Variants of a minibinder against a WG repeat-containing protein

The target is a WG repeat-containing protein from Bacteroidales.

Target sequence: MLGDMKKLRLYITALVLALAASFTAQAQVLRDANYNAIGRINGNGVVRDAEGHSIGSFDDDGTVRDKAGNVLGRIARLEIFDKDGERIGYINSDGNVRDGESHPMGAVNLSDGKVTDARHNTLGYARGIRVDWIACYYLFRFFDR

Starting binder sequence: SFLTEEEEKEVMRRILRALIRIARKRLKDLREDVRMAKAYGNSPSLQALVRAIKANIAFIKTLIKIAEFLLRQL

In silico complex, binder last:
């Protein structure tokens, strides 16, 4: 039987996998203003509701799709486009979000993940999620019923 | 083999140190999540959330202890 080095490799691999699993359990959770979990966005871009059902996705090329695969819009360089290719808003590097006419829509607090609308009402919280995905979910509302 | 046993051990030490660093950052974030959840109330839904986060914290603390033990063996 191989010596202690083989066992050490196995243990380190197991630690890597276990730590990665801890991120999927608590990271990437979408929360409402009362901090209740309302959904999740996985690292691969799949968006799920609170019951775990897929409601859409963010593709690697920036395309945003519903659960049936229909295009809802697109993200390019922090600019947000609808299904017809019209720019409907953009996200500034400080987390402020504006519509296609540059009127304020809201903000994402980059330090704690608090999401607010243009009137400073709290919409929810999202940590460990890309700011453009957060804006699409809470402000551009791509995944509303 | 391309690596001596000592060279392979040094690679393992680097991986273990990175794991511990990442795990400690994760603990900090989860502890903040507990604080924020408690600040919003004490409903049964929030209590269940806090319990789940605390279980994840305990799990990561165990992973760190194992990683620190392995590092001491190398």
């Amino acid at each position: 039987m191989l010596g202690d080095m083989k066992k050490l490799r196995l243990y380190i691999t197991a630690l890597v996998l276990a730590l990665a699993a801890s991120f999927t359990a608590q990271a990437q959770v979408l929360r409402d203003a009362n901090y209740n979990a309302i959904g999740r966005i996985n690292g691969n871009g799949v968006v799920r509701d609170a019951e775990g059902h897929s409601i859409g996705s963010f593709d690697d090329d920036g395309t945003v799709r519903d659960k049936a695969g229909n295009v809802l819009g697109r993200i390019a360089r922090l600019e947000i486009f609808d299904k017809d290719g019209e720019r409907i808003g953009y996200i500034n590097s400080d987390g402020n979000v504006r519509d296609g006419e540059s009127h304020p829509m809201g903000a994402v607090n980059l330090s704690d993940g608090k999401v607010t609308d243009a009137r400073h009402n709290t919409l929810g919280y999202a940590r460990g999620i890309r700011v453009d995905w957060i804006a699409c979910y809470y402000l551009f509302r791509f995944f509303d019923r | 083999s391309f690596l001596t046993e000592e060279e392979e051990k040094e690679v393992m030490r680097r991986i273990l140190r990175a794991l511990i660093r990442i795990a400690r950052k994760r603990l900090k974030d989860l502890r903040e999540d507990v604080r924020m959840a408690k600040a919003y109330g004490n409903s049964p839904s929030l209590q269940a959330l806090v319990r789940a986060i605390k279980a994840n914290i305990a799990f990561i603390k165990t992973l760190i202890k194992i990683a620190e033990f392995l590092l001491r063996q190398l």

All structures and binding outcomes here are computed predictions, and none has been measured in an assay.

Candidate 1. Arginine in place of Met36, on the binder's first helix, is predicted to be neutral for binding. The methionine lies against target Tyr35 and Tyr125, whereas the arginine leaves both rings and brings its positive charge near target Arg127. Binder Asp29 also loses its salt bridge to that target arginine. New contacts from binder Leu49, Ile53 and Gln73 may offset these losses. The starting design remains the running best.

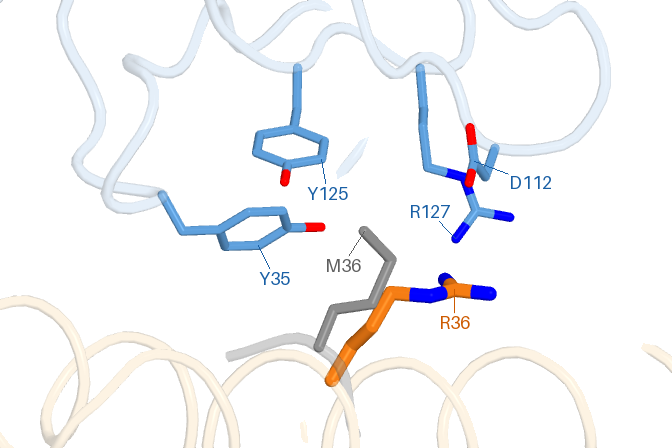
Arginine in place of Met36 near target Tyr35, Asp112, Tyr125 and Arg127, with the old side chain in gray, the new one in orange and target residues in blue. Throughout, dashed lines are the polar contacts of just the one model drawn; the text goes by what most predictions agree on, which may be fewer bonds.

Candidate 2. With glycine in place of Tyr40, late in the first helix, the binder is predicted to hold the target more tightly. The tyrosine contacts target Asn34, Tyr35 and Tyr125 and hydrogen-bonds to the last, while glycine only grazes Asn34. Binder Leu49 now reaches target Tyr35, and binder Glu32 comes near the similarly charged target Asp112. The contacts alone do not explain the gain, though removing a bulky ring may let this end of the binder settle more comfortably. Gly40 is carried forward.

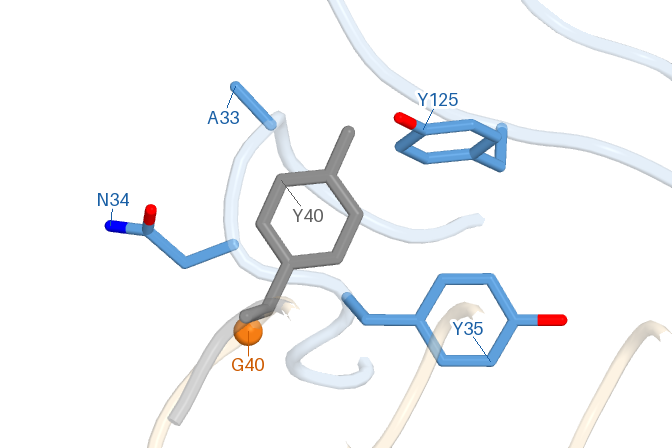
Glycine in place of Tyr40, with target Ala33, Asn34, Tyr35 and Tyr125.

Candidate 3. With tryptophan in place of Asp33 on the first helix and histidine in place of Ser43 in the loop, the interface is expected to become weaker. The aspartate forms a hydrogen bond to target Tyr35 and a salt bridge to target Arg127. Tryptophan keeps neither and merely brushes target Gly128. The histidine gives up the serine's faint contact with target Asn36, and binder Met36 comes away from target Tyr35. Losing the aspartate's polar bonds is the likelier cause, but the mutations are not tested separately. Both are dropped.

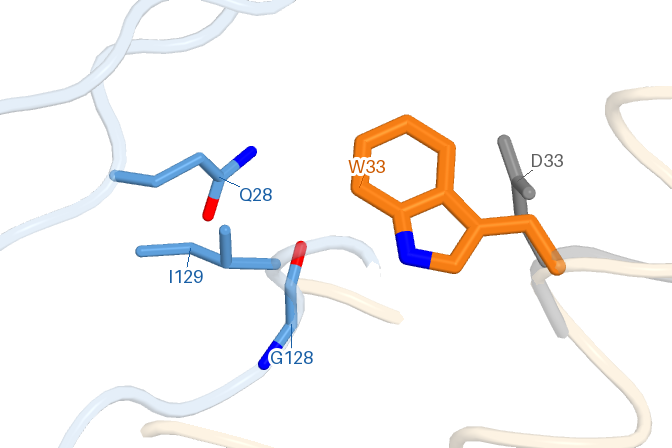
Tryptophan in place of Asp33, with the old binder overlaid on the new pose and target Gln28, Gly128 and Ile129 drawn.

Candidate 4. Lysine in place of Ala23, midway along the first helix, is predicted to be strongly unfavorable for binding. The alanine's methyl group rests on Leu19 of the target's hydrophobic helix. The lysine variant cannot be placed on the target with confidence, so its contacts are unknown. A long, charged side chain probably finds neither room nor a polar partner in this spot. Ala23 stays.

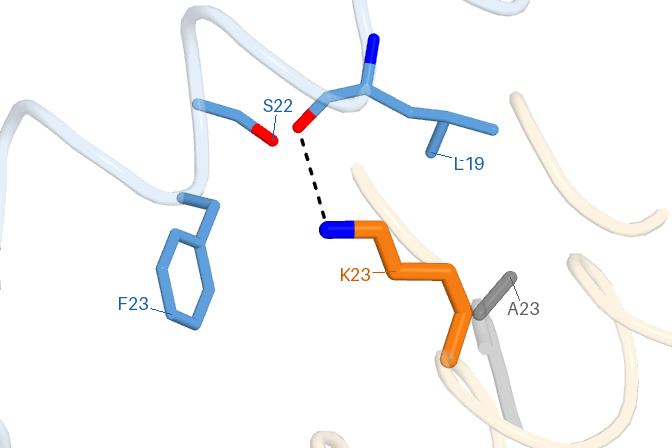
Lysine in place of Ala23, with target Leu19, Ser22 and Phe23.

Candidate 5. With valine in place of Ile66, on the second helix, the binder is predicted to bind about as well as the running best. Both branched side chains meet target Leu15, so the extra carbon of isoleucine appears dispensable. Binder Leu63 loses touch with that leucine, while binder Arg26 and Asn56 gain hydrogen bonds to target Ser22. The mutation is not kept.

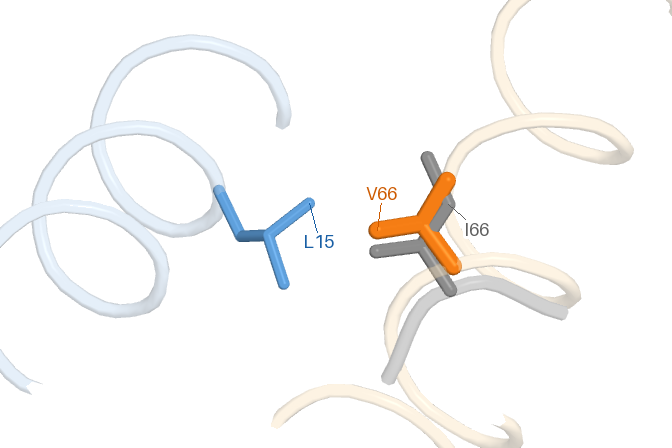
Valine in place of Ile66, beside target Leu15.

Candidate 6. Methionine in place of Leu63, on the second helix, leaves the modelled interface neither stronger nor weaker. Leucine touches target Leu15, Ala18 and Leu19, and methionine retains the leucines. Binder Ile60 replaces binder Ile22 as a partner of target Leu19, and binder Arg26 loses its hydrogen bond to the backbone of target Ser22. This nonpolar patch seems to accept a more flexible side chain of similar size. Leu63 is retained.

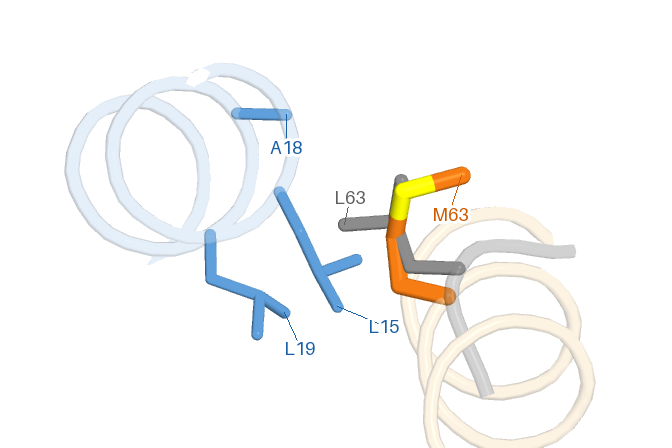
Methionine in place of Leu63, with target Leu15, Ala18 and Leu19.

Candidate 7. Tryptophan in place of Arg26, on the first helix, is computed to be unfavorable for binding. The arginine lies along target Phe23 and donates a hydrogen bond to the backbone of target Ser22. Tryptophan contacts target Leu19 and Phe23 but lacks that bond. Binder Asn56 loses its own bond to the same backbone, and binder Ile22 parts from target Leu19 and Phe23. The large ring may be displacing a neighbor's packing while also costing polar contacts. Arg26 stays.

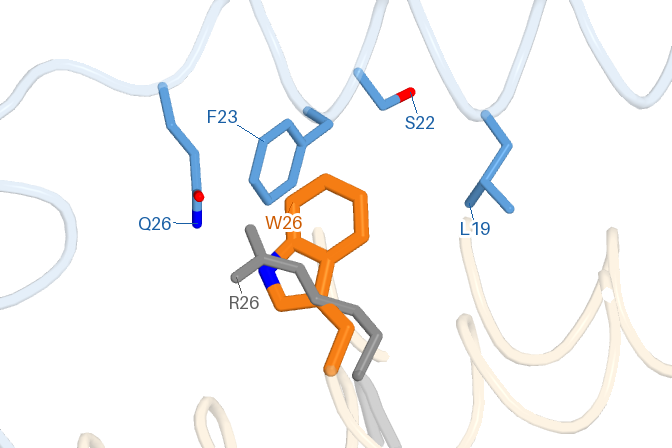
Tryptophan in place of Arg26, with target Leu19, Ser22, Phe23 and Gln26.

Candidate 8. With phenylalanine in place of Asn56, on the second helix, predicted binding is much like that of the running best. The asparagine sits against target Ser22 and hydrogen-bonds to its backbone. The phenyl ring leans on target Ala25 instead, and binder Ile60 also leaves target Ser22. New nonpolar contact may compensate for the lost bond, which does not appear essential by itself. The mutation is set aside.

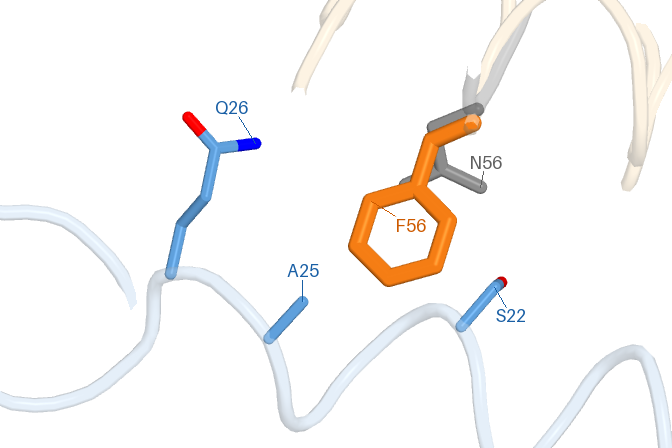
Phenylalanine in place of Asn56, with target Ser22, Ala25 and Gln26.

Candidate 9. With isoleucine in place of Glu5, near the start of the first helix, the interface is expected neither to gain nor to lose strength. The glutamate touches target Met5, whereas the isoleucine makes no lasting contact with the target. This suggests that the contact at the tip of the binder contributes little. Glu5 is retained.

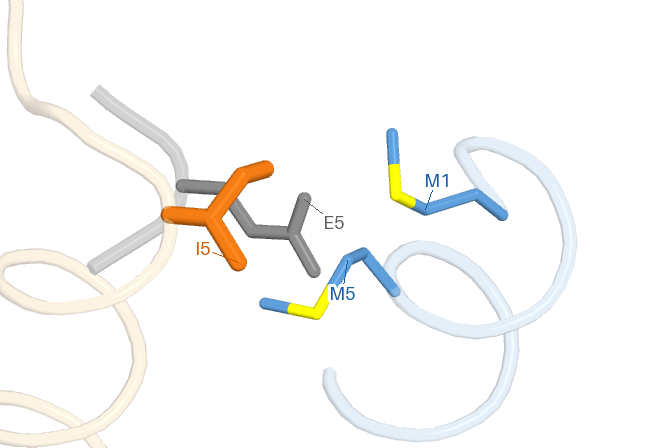
Isoleucine in place of Glu5, with target Met1 and Met5.

Candidate 10. Tyrosine in place of Ala52, on the second helix, is predicted to be neutral for binding. Alanine is only just in reach of target Gln26, and the much larger tyrosine does no more than skim target Thr24 and Gln26. The position seems to lie at the rim, where a ring fits but finds little to hold. The running best is unchanged.

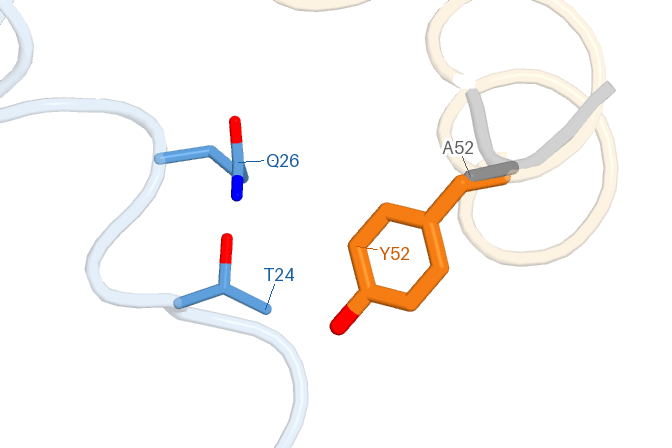
Tyrosine in place of Ala52, with target Thr24 and Gln26.

Candidate 11. With leucine in place of Ala67, on the second helix, the binder is modelled to hold the target about as tightly as the running best. The longer side chain turns a marginal contact with target Leu15 into proper packing. Binder Arg26 and Asn56 add hydrogen bonds to target Ser22, and binder Leu49 reaches target Arg31, but binder Ala23 separates from target Leu19. Gains in one place may be paid for in another. Ala67 stays.

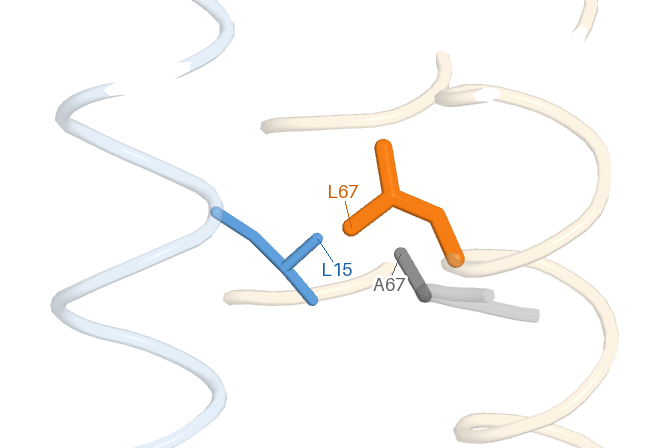
Leucine in place of Ala67, beside target Leu15.

Candidate 12. Isoleucine in place of Met36 makes the computed interface no stronger and no weaker. Like the methionine, it rests against target Tyr35 and Tyr125, and nothing shifts elsewhere. These rings appear to be served equally well by either medium-sized hydrophobic residue. The mutation is not kept.

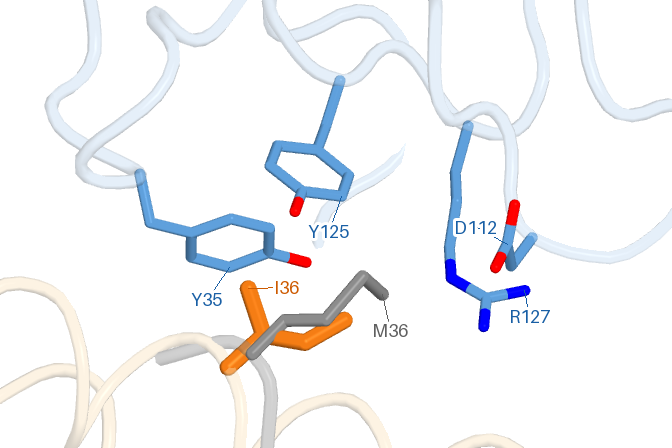
Isoleucine in place of Met36, with target Tyr35, Asp112, Tyr125 and Arg127.

Candidate 13. Phenylalanine in place of Glu5 together with valine in place of Ala37, both on the first helix, is predicted to be unfavorable for binding. Phenylalanine keeps the glutamate's contact with target Met5, but valine loses the alanine's contact with target Tyr35, and binder Met36 slips off target Tyr125. Added hydrogen bonds to target Ser22 and a contact between binder Leu70 and target Leu8 do not make up the difference. Valine is bulkier than alanine and less suited to a helix, so it may be responsible, although the paired change cannot establish that. Neither mutation is carried forward.

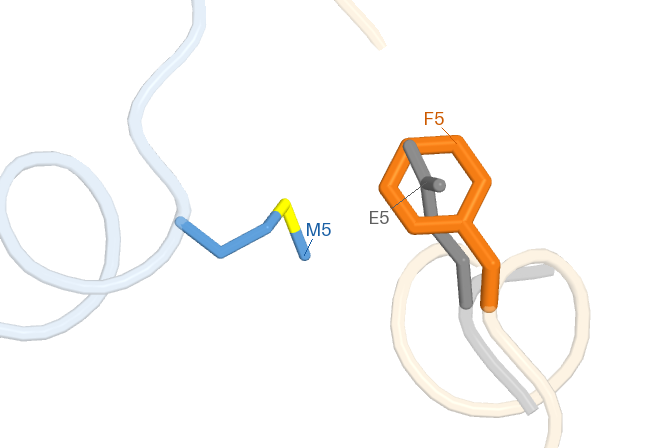
Phenylalanine in place of Glu5 beside target Met5, with the old binder overlaid on the new pose.

Candidate 14. With arginine in place of Met36, now on the binder carrying Gly40, binding is predicted to be much tighter. The arginine preserves the methionine's contacts with target Tyr35 and Tyr125 and extends to target Asp112, forming a salt bridge with its side chain and a hydrogen bond with its backbone. These gains apparently outweigh the nearby positive charge of target Arg127. The same mutation is neutral in candidate 1, which differs only in having Tyr40, so the benefit depends on position 40. Plausibly the binder's tyrosine, which occupies the same target rings, keeps the arginine from lying across them toward the aspartate. Arg36 joins Gly40 in the running best.

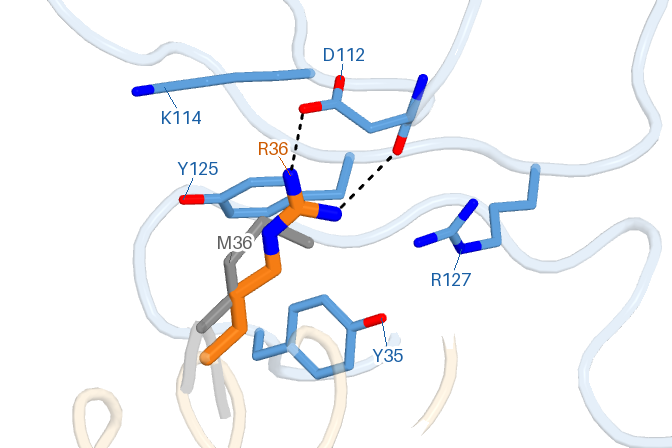
Arginine in place of Met36, with target Tyr35, Asp112, Lys114, Tyr125 and Arg127.

Candidate 15. With alanine in place of Met12, on the first helix, the interface is expected to stay about as strong. The methionine spreads over target Met5, Leu8, Arg9 and Ile12, of which alanine reaches only Leu8. Binder Leu74 also comes to rest on that leucine. Either this new contact compensates, or the methionine matters less than its broad footprint suggests. Met12 is retained.

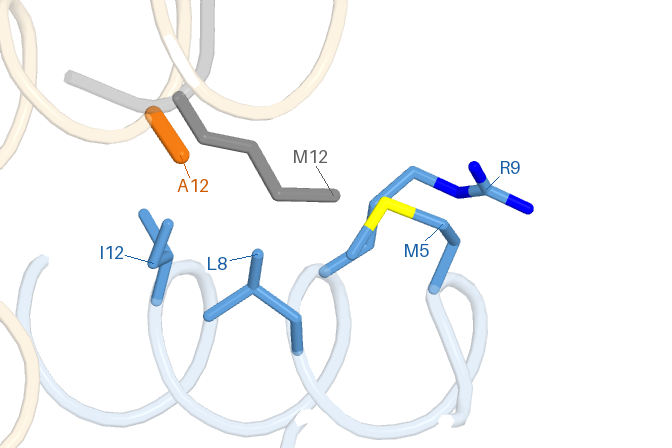
Alanine in place of Met12, with target Met5, Leu8, Arg9 and Ile12.

Candidate 16. Valine in place of Leu27, on the first helix, is computed to be neutral for binding. Neither side chain is in sustained contact with the target, and the rest of the interface is undisturbed, as might be expected of a conservative change away from the binding face. Leu27 stays.

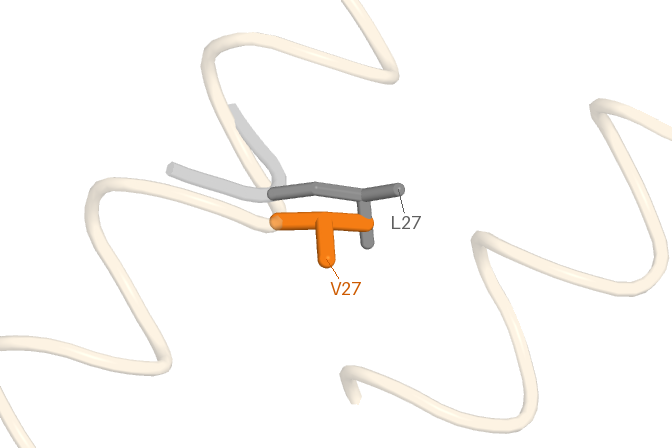
Valine in place of Leu27, with no target residue near enough to be drawn.

Candidate 17. With glutamine in place of Glu32 on the first helix and valine in place of Ile60 on the second, the binder is predicted to bind the target more tightly. In the running best the glutamate has no stable partner on the target, whereas glutamine hydrogen-bonds to target Asp112 and Arg127. Its neutral amide can donate to the acid and accept from the base without being repelled by either. Valine has a lighter touch on target Ser22 than isoleucine does, while binder Arg26 and Asn56 gain hydrogen bonds to that serine and binder Leu49 leaves target Gln26. The glutamine offers the more direct explanation, but neither mutation is tested alone. Both are carried forward.

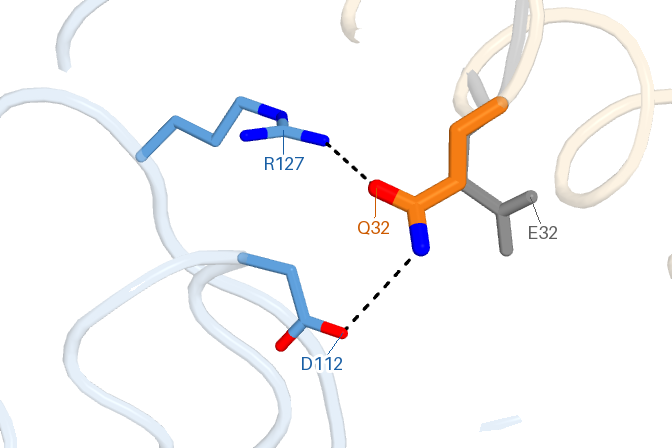
Glutamine in place of Glu32, with target Asp112 and Arg127.

Candidate 17 is the best design overall. It differs from the start by Gln32, Arg36, Gly40 and Val60, its predicted binding is far better, and its interface is modelled with confidence.

Final binder sequence: SFLTEEEEKEVMRRILRALIRIARKRLKDLRQDVRRAKAGGNSPSLQALVRAIKANIAFVKTLIKIAEFLLRQL

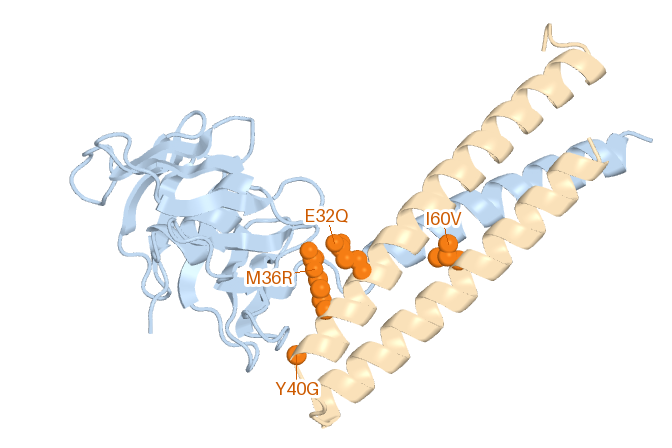
The whole final complex, with the target in pale blue, the binder in pale orange and the side chains that differ from the start as orange spheres.

The predictions favor a binder that covers the target's hydrophobic helix and also matches the polar and aromatic patch formed by target Tyr35, Asp112, Tyr125 and Arg127. At that patch they favor arginine at binder position 36, lying across the tyrosines and pairing with the aspartate, provided position 40 holds glycine rather than tyrosine. The best design surrounds it with a neutral amide at 32, an acid at 33 to engage target Tyr35 and Arg127, and a small alanine at 37, although the evidence for each of these comes from paired mutations.

Along the target helix, the predictions favor a small side chain at binder position 23, against target Leu19, and arginine at 26, which combines contact with target Phe23 and hydrogen bonding to target Ser22. Binder Leu16, Leu19, Ile22, Phe59, Leu63, Ile66 and Leu70 supply the nonpolar face, and similar hydrophobic residues serve equally well at 63 and 66. Added bulk at 52, 56 or 67 brings no predicted gain, and trimming position 12 brings no clear loss. The changes to avoid, as far as the predictions go, are lysine at 23 above all, tryptophan at 26, and the binder combinations of Trp33 with His43 and Phe5 with Val37.